# Fitting a minibinder to a plant cytochrome P450

This site on a rosid cytochrome P450 poses a mixed chemical problem. Nonpolar side chains lie beside charges, small polar residues and a strand edge, and a binder must compensate for whatever water it displaces from them.

Target sequence: MLILTSTGSTSITLTWALSLLVNHPSVLKAAQEEIDIQVGKDKWVEESDIKNLNYLQAIVKETLRLHPPGPITGVREAMEDCNVGGYYVPKGTQMIVNILKLQRDPRVWPNPYEFQPERFMTTHANIDVRGQNFEYIPFSSGRRSCPGITFGLQVVHLVLARLLQGFDITTMGGMKVDMREGPGLALPKQVPLDVILKPRLPMELY

Starting minibinder sequence: NSDNEVEVRIPLEPSDDDDEDNSPEGRIRRLKRDLTPFHKRDFELIGGGQLVRIEIKQKTDDNGRPYVSLTIRKEPQQ

In silico complex, binder last:
């Protein structure tokens, strides 16, 4: 079986991030407060603002930890002795890695099933989505990222930032949205995302 | 956009326009330009406090280029 780069990984990640945020209103509110402080309400978020949105970036990293678009690697070879998910791997070992399990291993990730963007602002602050740390490789790529992944991540951050800046996003009756994964290699969300949107910005900006 | 639905399209590739800057910086500037804010009409469709469905999908335009389609659609009341 080929490990395929997920068609629509950008769109799948955006859907999971929004779903996680509506199910965690305090996280959503904190992200909105960051955007209000760093950008304000007199202009839309621009790409140049994203570097100042550390909590938003952490939200995206945590979304990718819980819902990696590359949940299984192709065959990889260890170039040096290393530890992967708490297992010793000698140089030269050929392996297939279950990224979904690796990124939820409680020996590496305390409370691994909980959505805690704060982990990427504290204990795991030095971890990069490009797979330079064996415990976090959400795109199944090692040190090499393709340009499409980089641009896709820029789209994820900017779209998410603008949606959170522009709208209060809630559910009917405060109910949690269904987080079941659907069929497909990228494990997309099974149930459509239904929300209530209320504008947050001055009307002239819309 | 219809009375019940708004779609925003976000390109995932640089434009074929010969005058377009295809460097990483130019691609980011085009992304900013192509991600226009919701317009007043879109706000009237989605800002009324009703339940809406957000669908985010990757699609292909008529020239074979990928884009992200963000659609917001009113759901009928029961």
């Amino acid at each position: 079986m080929l490990i395929l780069t997920s068609t629509g990984s950008t769109s799948i990640t955006l859907t999971w991030a929004l779903s996680l945020l509506v199910n965690h209103p305090s996280v959503l509110k904190a992200a909105q407060e960051e955007i209000d402080i760093q950008v304000g309400k007199d202009k839309w978020v621009e790409e140049s603002d994203i570097k100042n949105l550390n909590y938003l970036q952490a939200i995206v990293k945590e979304t990718l930890r819980l819902h990696p678009p590359g949940p299984i690697t192709g065959v990889r070879e260890a170039m040096e002795d290393c530890n992967v998910g708490g297992y010793y791997v000698p140089k030269g070992t050929q392996m297939i890695v279950n990224i979904l399990k690796l990124q939820r291993d409680p020996r590496v990730w305390p409370n691994p099933y909980e959505f805690q963007p704060e982990r990427f602002m504290t204990t795991h602050a030095n971890i990069d989505v490009r797979g330079q740390n064996f415990e976090y490789i959400p795109f199944s790529s090692g040190r090499r990222s393709c340009p499409g992944i980089t641009f896709g991540l820029q789209v994820v951050h900017l779209v998410l930032a603008r949606l959170l800046q522009g709208f209060d996003i809630t559910t009917m009756g405060g109910m949690k949205v269904d987080m079941r994964e659907g069929p497909g290699l990228a494990l997309p969300k099974q149930v459509p995302l239904d929300v209530i949107l209320k504008p947050r910005l001055p009307m002239e900006l819309y | 956009n219809s009375d019940n639905e708004v779609e925003v399209r976000i390109p995932l590739e640089p434009s074929d326009d010969d005058d377009e800057d295809n460097s990483p910086e130019g691609r980011i500037r085009r992304l900013k330009r192509d991600l226009t804010p919701f317009h007043k009409r879109d706000f009237e469709l989605i800002g009324g406090g009703q339940l809406v469905r957000i669908e985010i999908k990757q699609k292909t335009d008529d020239n074979g280029r990928p884009y992200v389609s963000l659609t917001i659609r009113k759901e009928p009341q029961q």

All structures and binding effects here are computed, not measured. Each step compares a single replacement in the binder with the reference, the best design so far.

## 1. Phenylalanine in place of Val52

Binder Val52, in strand 2, hydrogen-bonds backbone to backbone with target Val195 and rests against Val195 and Leu197. Is phenylalanine here good or bad for binding?

Prediction: Neither good nor bad. The ring touches Leu197 and loses the Val195 packing. The backbone bond survives, which may matter more.

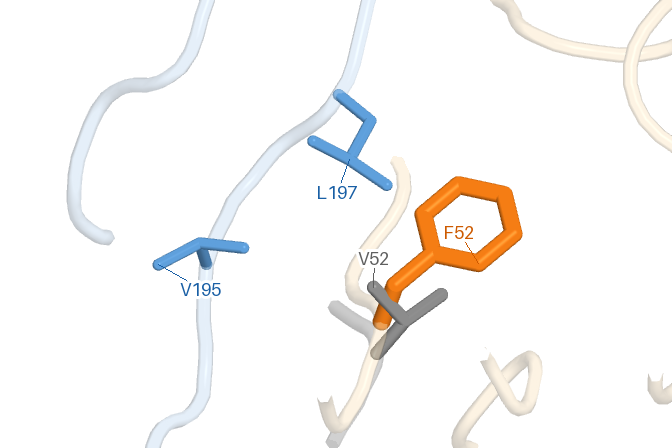
Binder Val52 (gray) and its phenylalanine replacement (orange), with target Val195 and Leu197 (blue). These views use one predicted model apiece and draw its polar contacts as dashes; the text goes by what most predictions agree on, which may be fewer bonds.

## 2. Isoleucine in place of Leu12

Leu12, in a binder loop, touches target Val155. What is isoleucine likely to do to binding?

Prediction: Likely nothing. Contact shifts to target Thr7, apparently an even trade for a similarly nonpolar side chain.

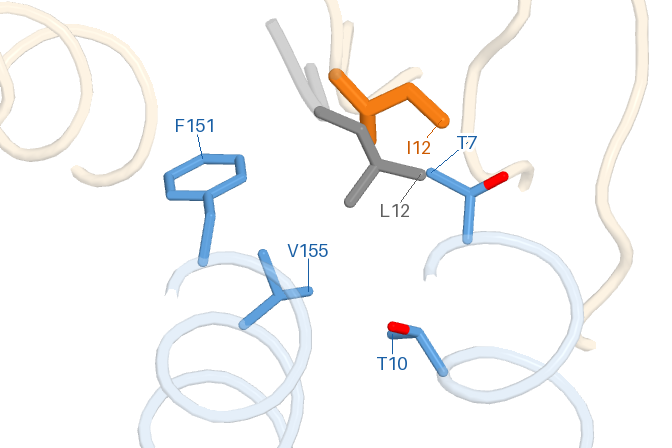
Isoleucine replacing Leu12, with target Thr7, Thr10, Phe151 and Val155.

## 3. Tyrosine in place of Phe38

Phe38, on the binder's helix, lies against target Leu163 and Phe167. Is tyrosine an upgrade for binding?

Prediction: No, it's a sideways move. Tyrosine makes no lasting target contact, suggesting that this ring's packing is dispensable.

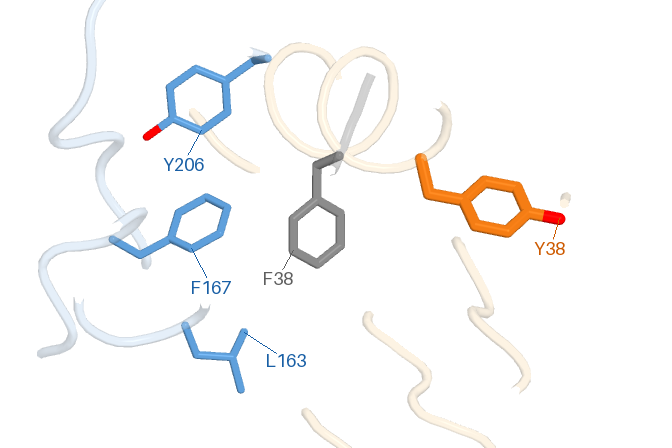
Tyrosine replacing Phe38, with target Leu163, Phe167 and Tyr206.

## 4. Tyrosine in place of Ile46

The binder's helical Ile46 meets target Phe167 and Leu197. Is binding enhanced by tyrosine?

Prediction: No, essentially unaltered. Tyrosine only grazes Leu197, and the contacts do not explain why the lost packing is tolerated.

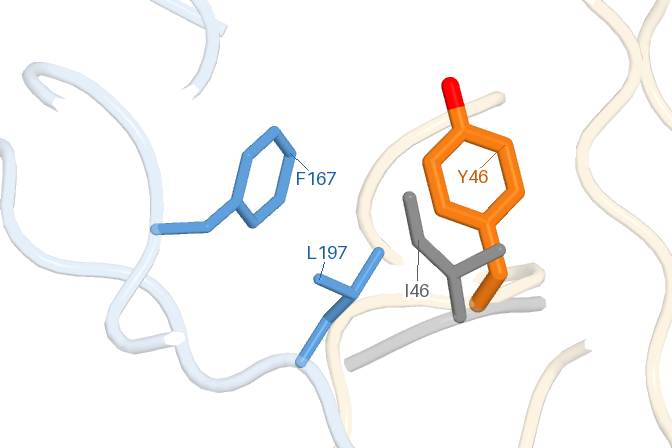
Tyrosine replacing Ile46, with target Phe167 and Leu197.

## 5. Serine in place of Ile28

Earlier in the helix, binder Ile28 touches target Glu47 and Gln154. Is binding weaker or stronger with serine?

Prediction: Neither. Serine keeps only the Glu47 contact. These polar neighbors may offer little reward for a larger hydrocarbon group.

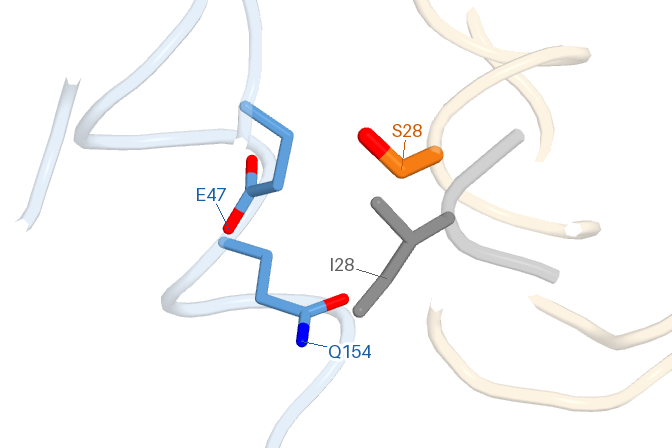
Serine replacing Ile28, with target Glu47 and Gln154.

## 6. Methionine in place of Arg27

Arg27, on the binder's helix, just brushes target Phe151. Would the methionine variant outcompete the reference?

Prediction: Plausibly not; they look evenly matched. Methionine settles against Phe151, but so does arginine in the preceding variants, so it may add little. The starting design remains the reference.

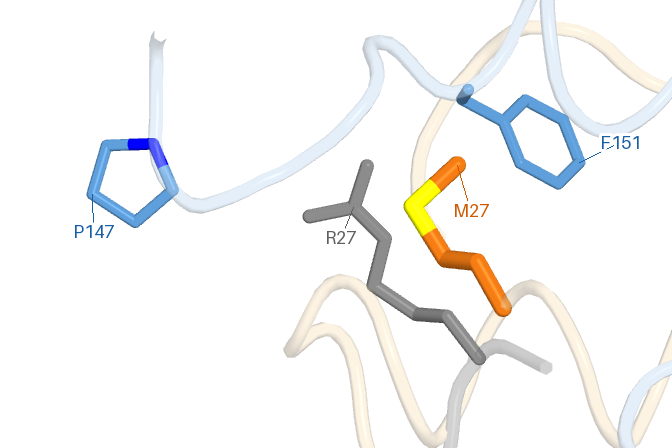
Methionine replacing Arg27, with target Pro147 and Phe151.

## 7. Proline in place of Gln58

Binder Gln58, in strand 2, touches target Gly8 and hydrogen-bonds to its backbone. Is proline good or bad for binding?

Prediction: Good. This variant becomes the reference. Proline gives up the hydrogen bond but fits against target Thr7 and Gly8, while binder Leu12 gains contacts with target Ser6, Thr7 and Phe151. The rigid ring may seat this region better, outweighing losses elsewhere, including binder Leu35's backbone bond to target Arg162.

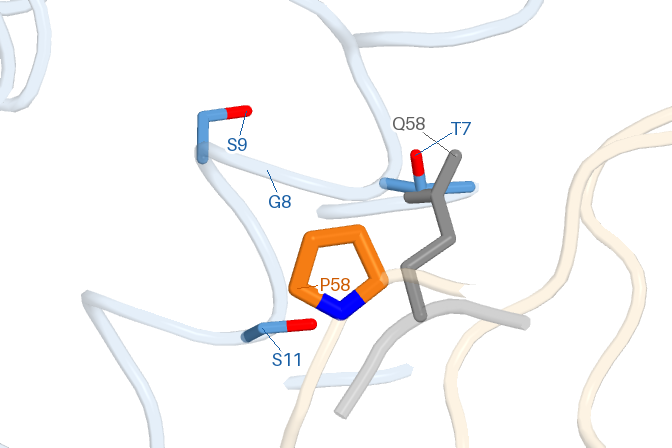
Proline replacing Gln58, with target Thr7, Gly8, Ser9 and Ser11.

## 8. Alanine in place of Val68

Binder Val68, in strand 3, nestles against target Thr7 and Thr10. What is alanine likely to do to binding?

Prediction: Likely diminish it greatly. Alanine loses both threonines and scarcely reaches target Ser11, while binder Leu12 parts from target Ser6 and Phe151. Valine's branches probably fill space that a lone methyl cannot, supporting the loop as well.

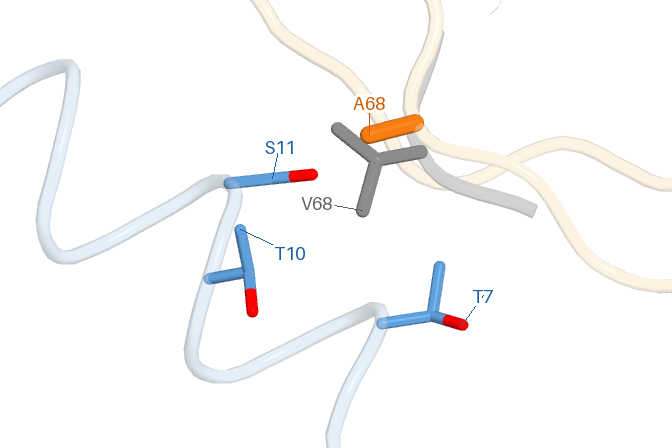
Alanine replacing Val68, with target Thr7, Thr10 and Ser11.

## 9. Valine in place of Glu55

Binder Glu55, in strand 2, has no persistent target partner. Is valine an upgrade for binding?

Prediction: No, it's a sideways move. Valine generally suits strands, but it also fails to engage the target, which probably explains the tie.

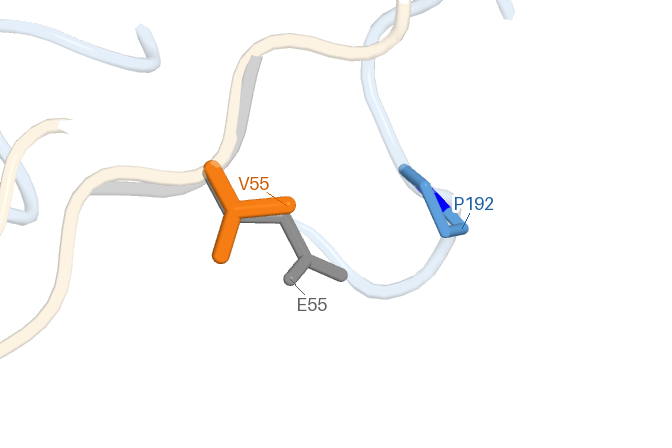
Valine replacing Glu55, with target Pro192.

## 10. Valine in place of Leu51

On the same strand, binder Leu51 contacts target Met172, Asp194 and Val195. Is binding enhanced by valine?

Prediction: No, essentially unaltered. Valine retains Met172 and Asp194 and trades Val195 for target Ile196, seemingly an equivalent nonpolar contact.

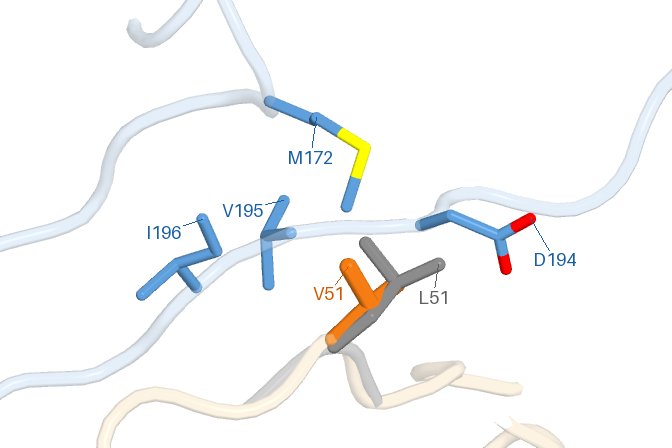
Valine replacing Leu51, with target Met172, Asp194, Val195 and Ile196.

## 11. Lysine in place of Leu12

The binder's loop residue Leu12 now touches target Ser6, Thr7, Phe151 and Gly152. Is binding weaker or stronger with lysine?

Prediction: Weaker. Lysine keeps Ser6 and Thr7 but loses Phe151 and Gly152, and binder His39 leaves target Trp44 and Arg162. With isoleucine tolerated in step 2, the cost of partly burying a charge is a plausible cause.

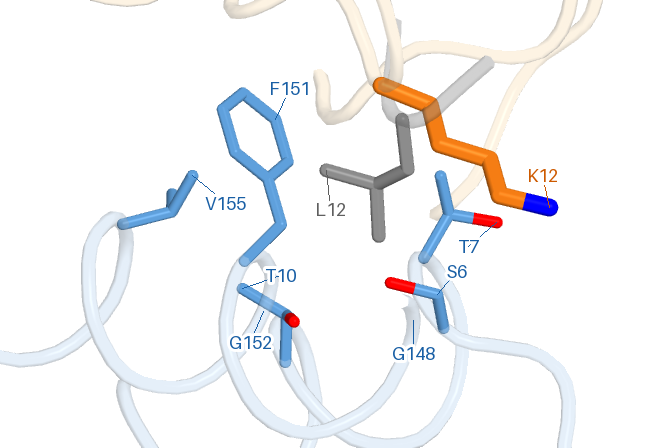
Lysine replacing Leu12, with target Ser6, Thr7, Phe151 and Gly152.

## 12. Valine in place of Asp42

Asp42, on the binder's helix, lies against target Phe167. Would the valine variant outcompete the reference?

Prediction: Yes, plausibly by a wide margin. It becomes the reference, retaining Pro58. Valine touches the same ring, probably without the penalty of stripping water from a carboxylate. Elsewhere, binder Leu12 reaches target Thr10, binder Lys32 forms a salt bridge with target Glu47, and binder Thr36 hydrogen-bonds to target Arg162, although binder Phe38 leaves target Leu163.

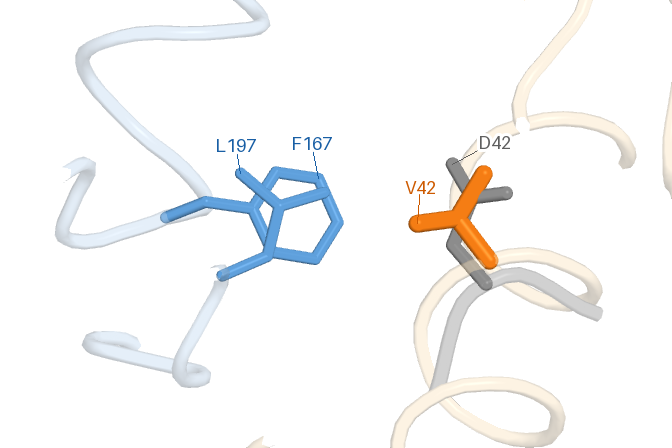
Valine replacing Asp42, with target Phe167 and Leu197.

## 13. Phenylalanine in place of Gln50

Binder Gln50, in strand 2, pairs its backbone with that of target Leu197. Is phenylalanine good or bad for binding?

Prediction: Neither good nor bad. The hydrogen bond persists and the ring adds no packing, so this position seems to work through its backbone.

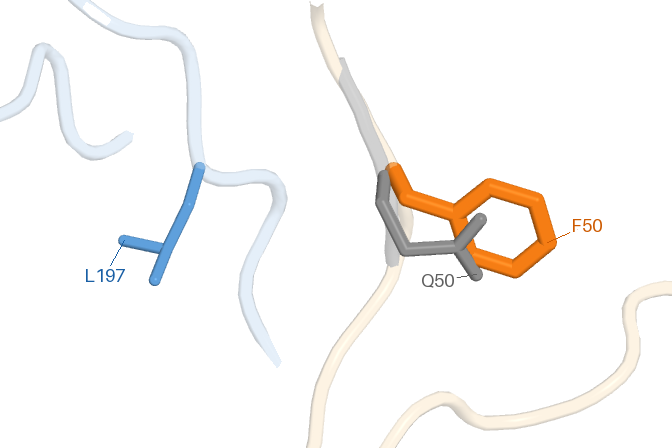
Phenylalanine replacing Gln50, with target Leu197.

## 14. Arginine in place of Leu70

Binder Leu70, in strand 3, now only skims target Val159. What is arginine likely to do to binding?

Prediction: Likely nothing. Arginine leans on Val159, perhaps using its hydrocarbon stem while its charge stays in water.

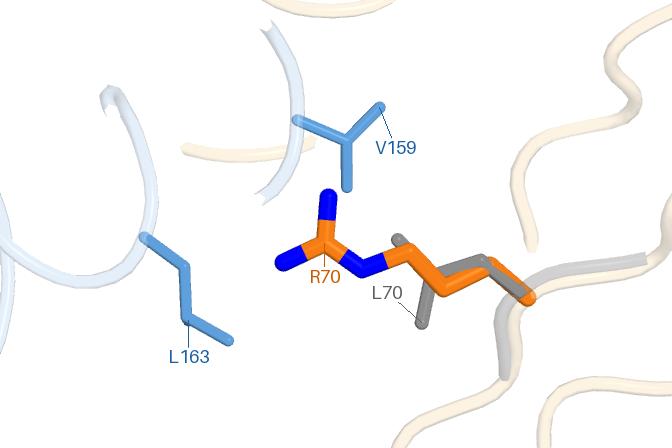
Arginine replacing Leu70, with target Val159 and Leu163.

## 15. Leucine in place of His39

The binder's helical His39 touches target Trp44, Arg162 and Phe167. Is leucine an upgrade for binding?

Prediction: No, it's a sideways move. Leucine keeps the same partners, suggesting that filling the space matters more than histidine's polarity.

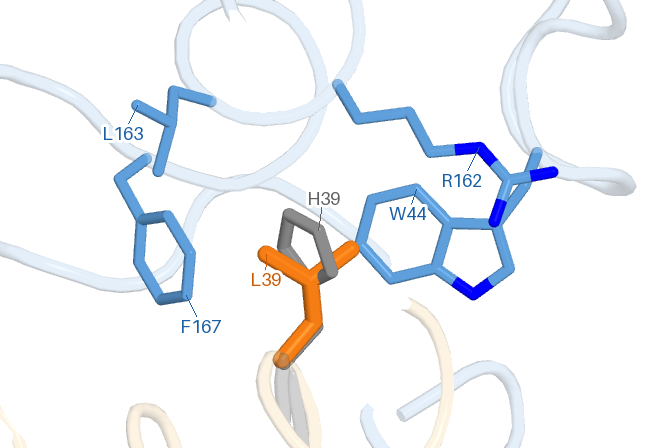
Leucine replacing His39, with target Trp44, Arg162, Leu163 and Phe167.

## 16. Valine in place of Ile54

Binder Ile54, in strand 2, shares a backbone hydrogen bond with target Leu193 and touches Val195. Is binding enhanced by valine?

Prediction: No, essentially unaltered. The shorter side chain loses Val195, but the backbone bond remains and may be the main contribution.

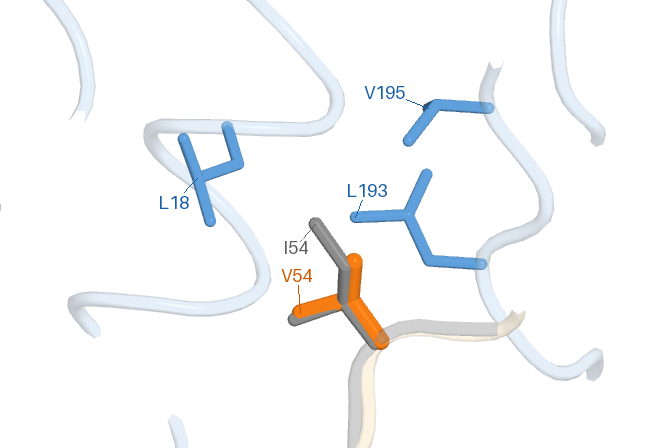
Valine replacing Ile54, with target Leu18, Leu193 and Val195.

## 17. Glutamine in place of Tyr67

Binder Tyr67, in strand 3, makes glancing contact with target Thr7. Is binding weaker or stronger with glutamine?

Prediction: Neither. Glutamine's contact is equally faint, suggesting a peripheral position. Binder Pro58 loses target Gly8 without evident cost.

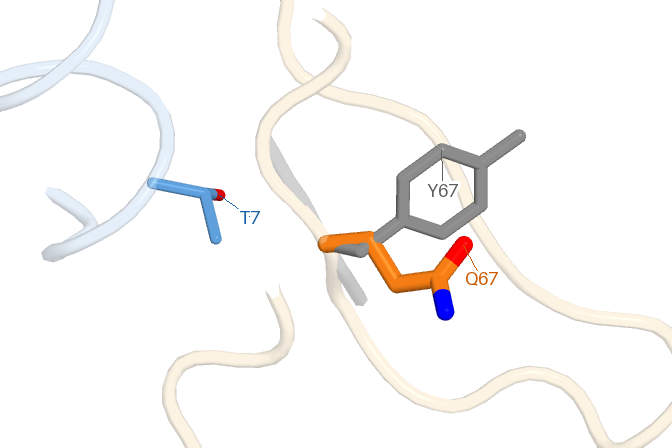
Glutamine replacing Tyr67, with target Thr7.

## 18. Phenylalanine in place of Leu70

Binder Leu70 still hardly reaches target Val159. Would the phenylalanine variant outcompete the reference?

Prediction: Plausibly not; they look evenly matched. The ring meets target Val159 and Leu163, but as with arginine, extra contact brings no advantage. This position appears permissive.

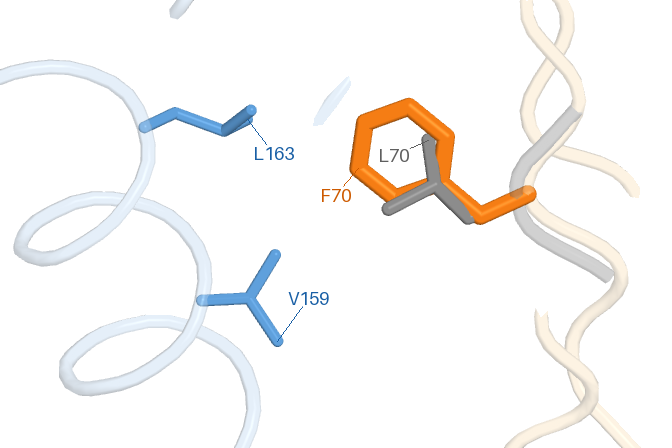
Phenylalanine replacing Leu70, with target Val159 and Leu163.

## What this target wants from a binder

The best design carries proline in place of Gln58 and valine in place of Asp42. Its interface is confidently modelled, and it is predicted to bind far better than the start.

Final sequence: NSDNEVEVRIPLEPSDDDDEDNSPEGRIRRLKRDLTPFHKRVFELIGGGQLVRIEIKPKTDDNGRPYVSLTIRKEPQQ

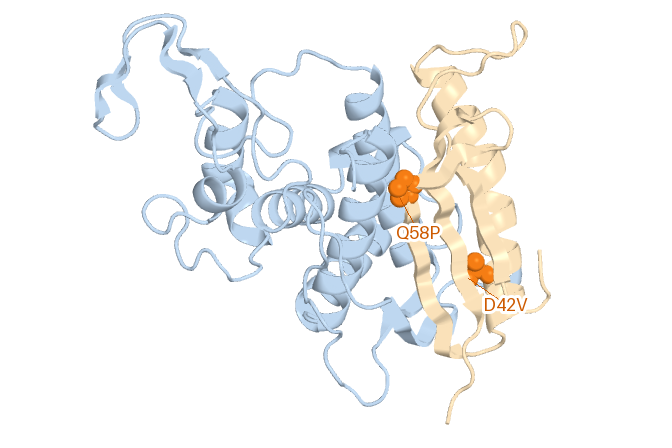
The whole complex, with the target pale blue, the binder pale orange, and binder Val42 and Pro58 as orange spheres.

The predictions favor compact nonpolar side chains in two regions. On the binder's helix, they prefer valine at 42 against target Phe167. Around target Thr7, they favor proline at binder position 58, valine's bulk at 68, and a nonpolar residue such as leucine at 12.

Binder positions 50, 52 and 54 pair with the target's strand through backbone bonds that survive the replacements tried there, while binder Lys32 and Thr36 supply polar links to target Glu46, Glu47 and Arg162. Binder positions 39, 51 and 70 accept the alternatives tested.

The predictions argue against aspartate at binder position 42, lysine at 12 and alanine at 68, and they show no reward for simply adding aromatic bulk.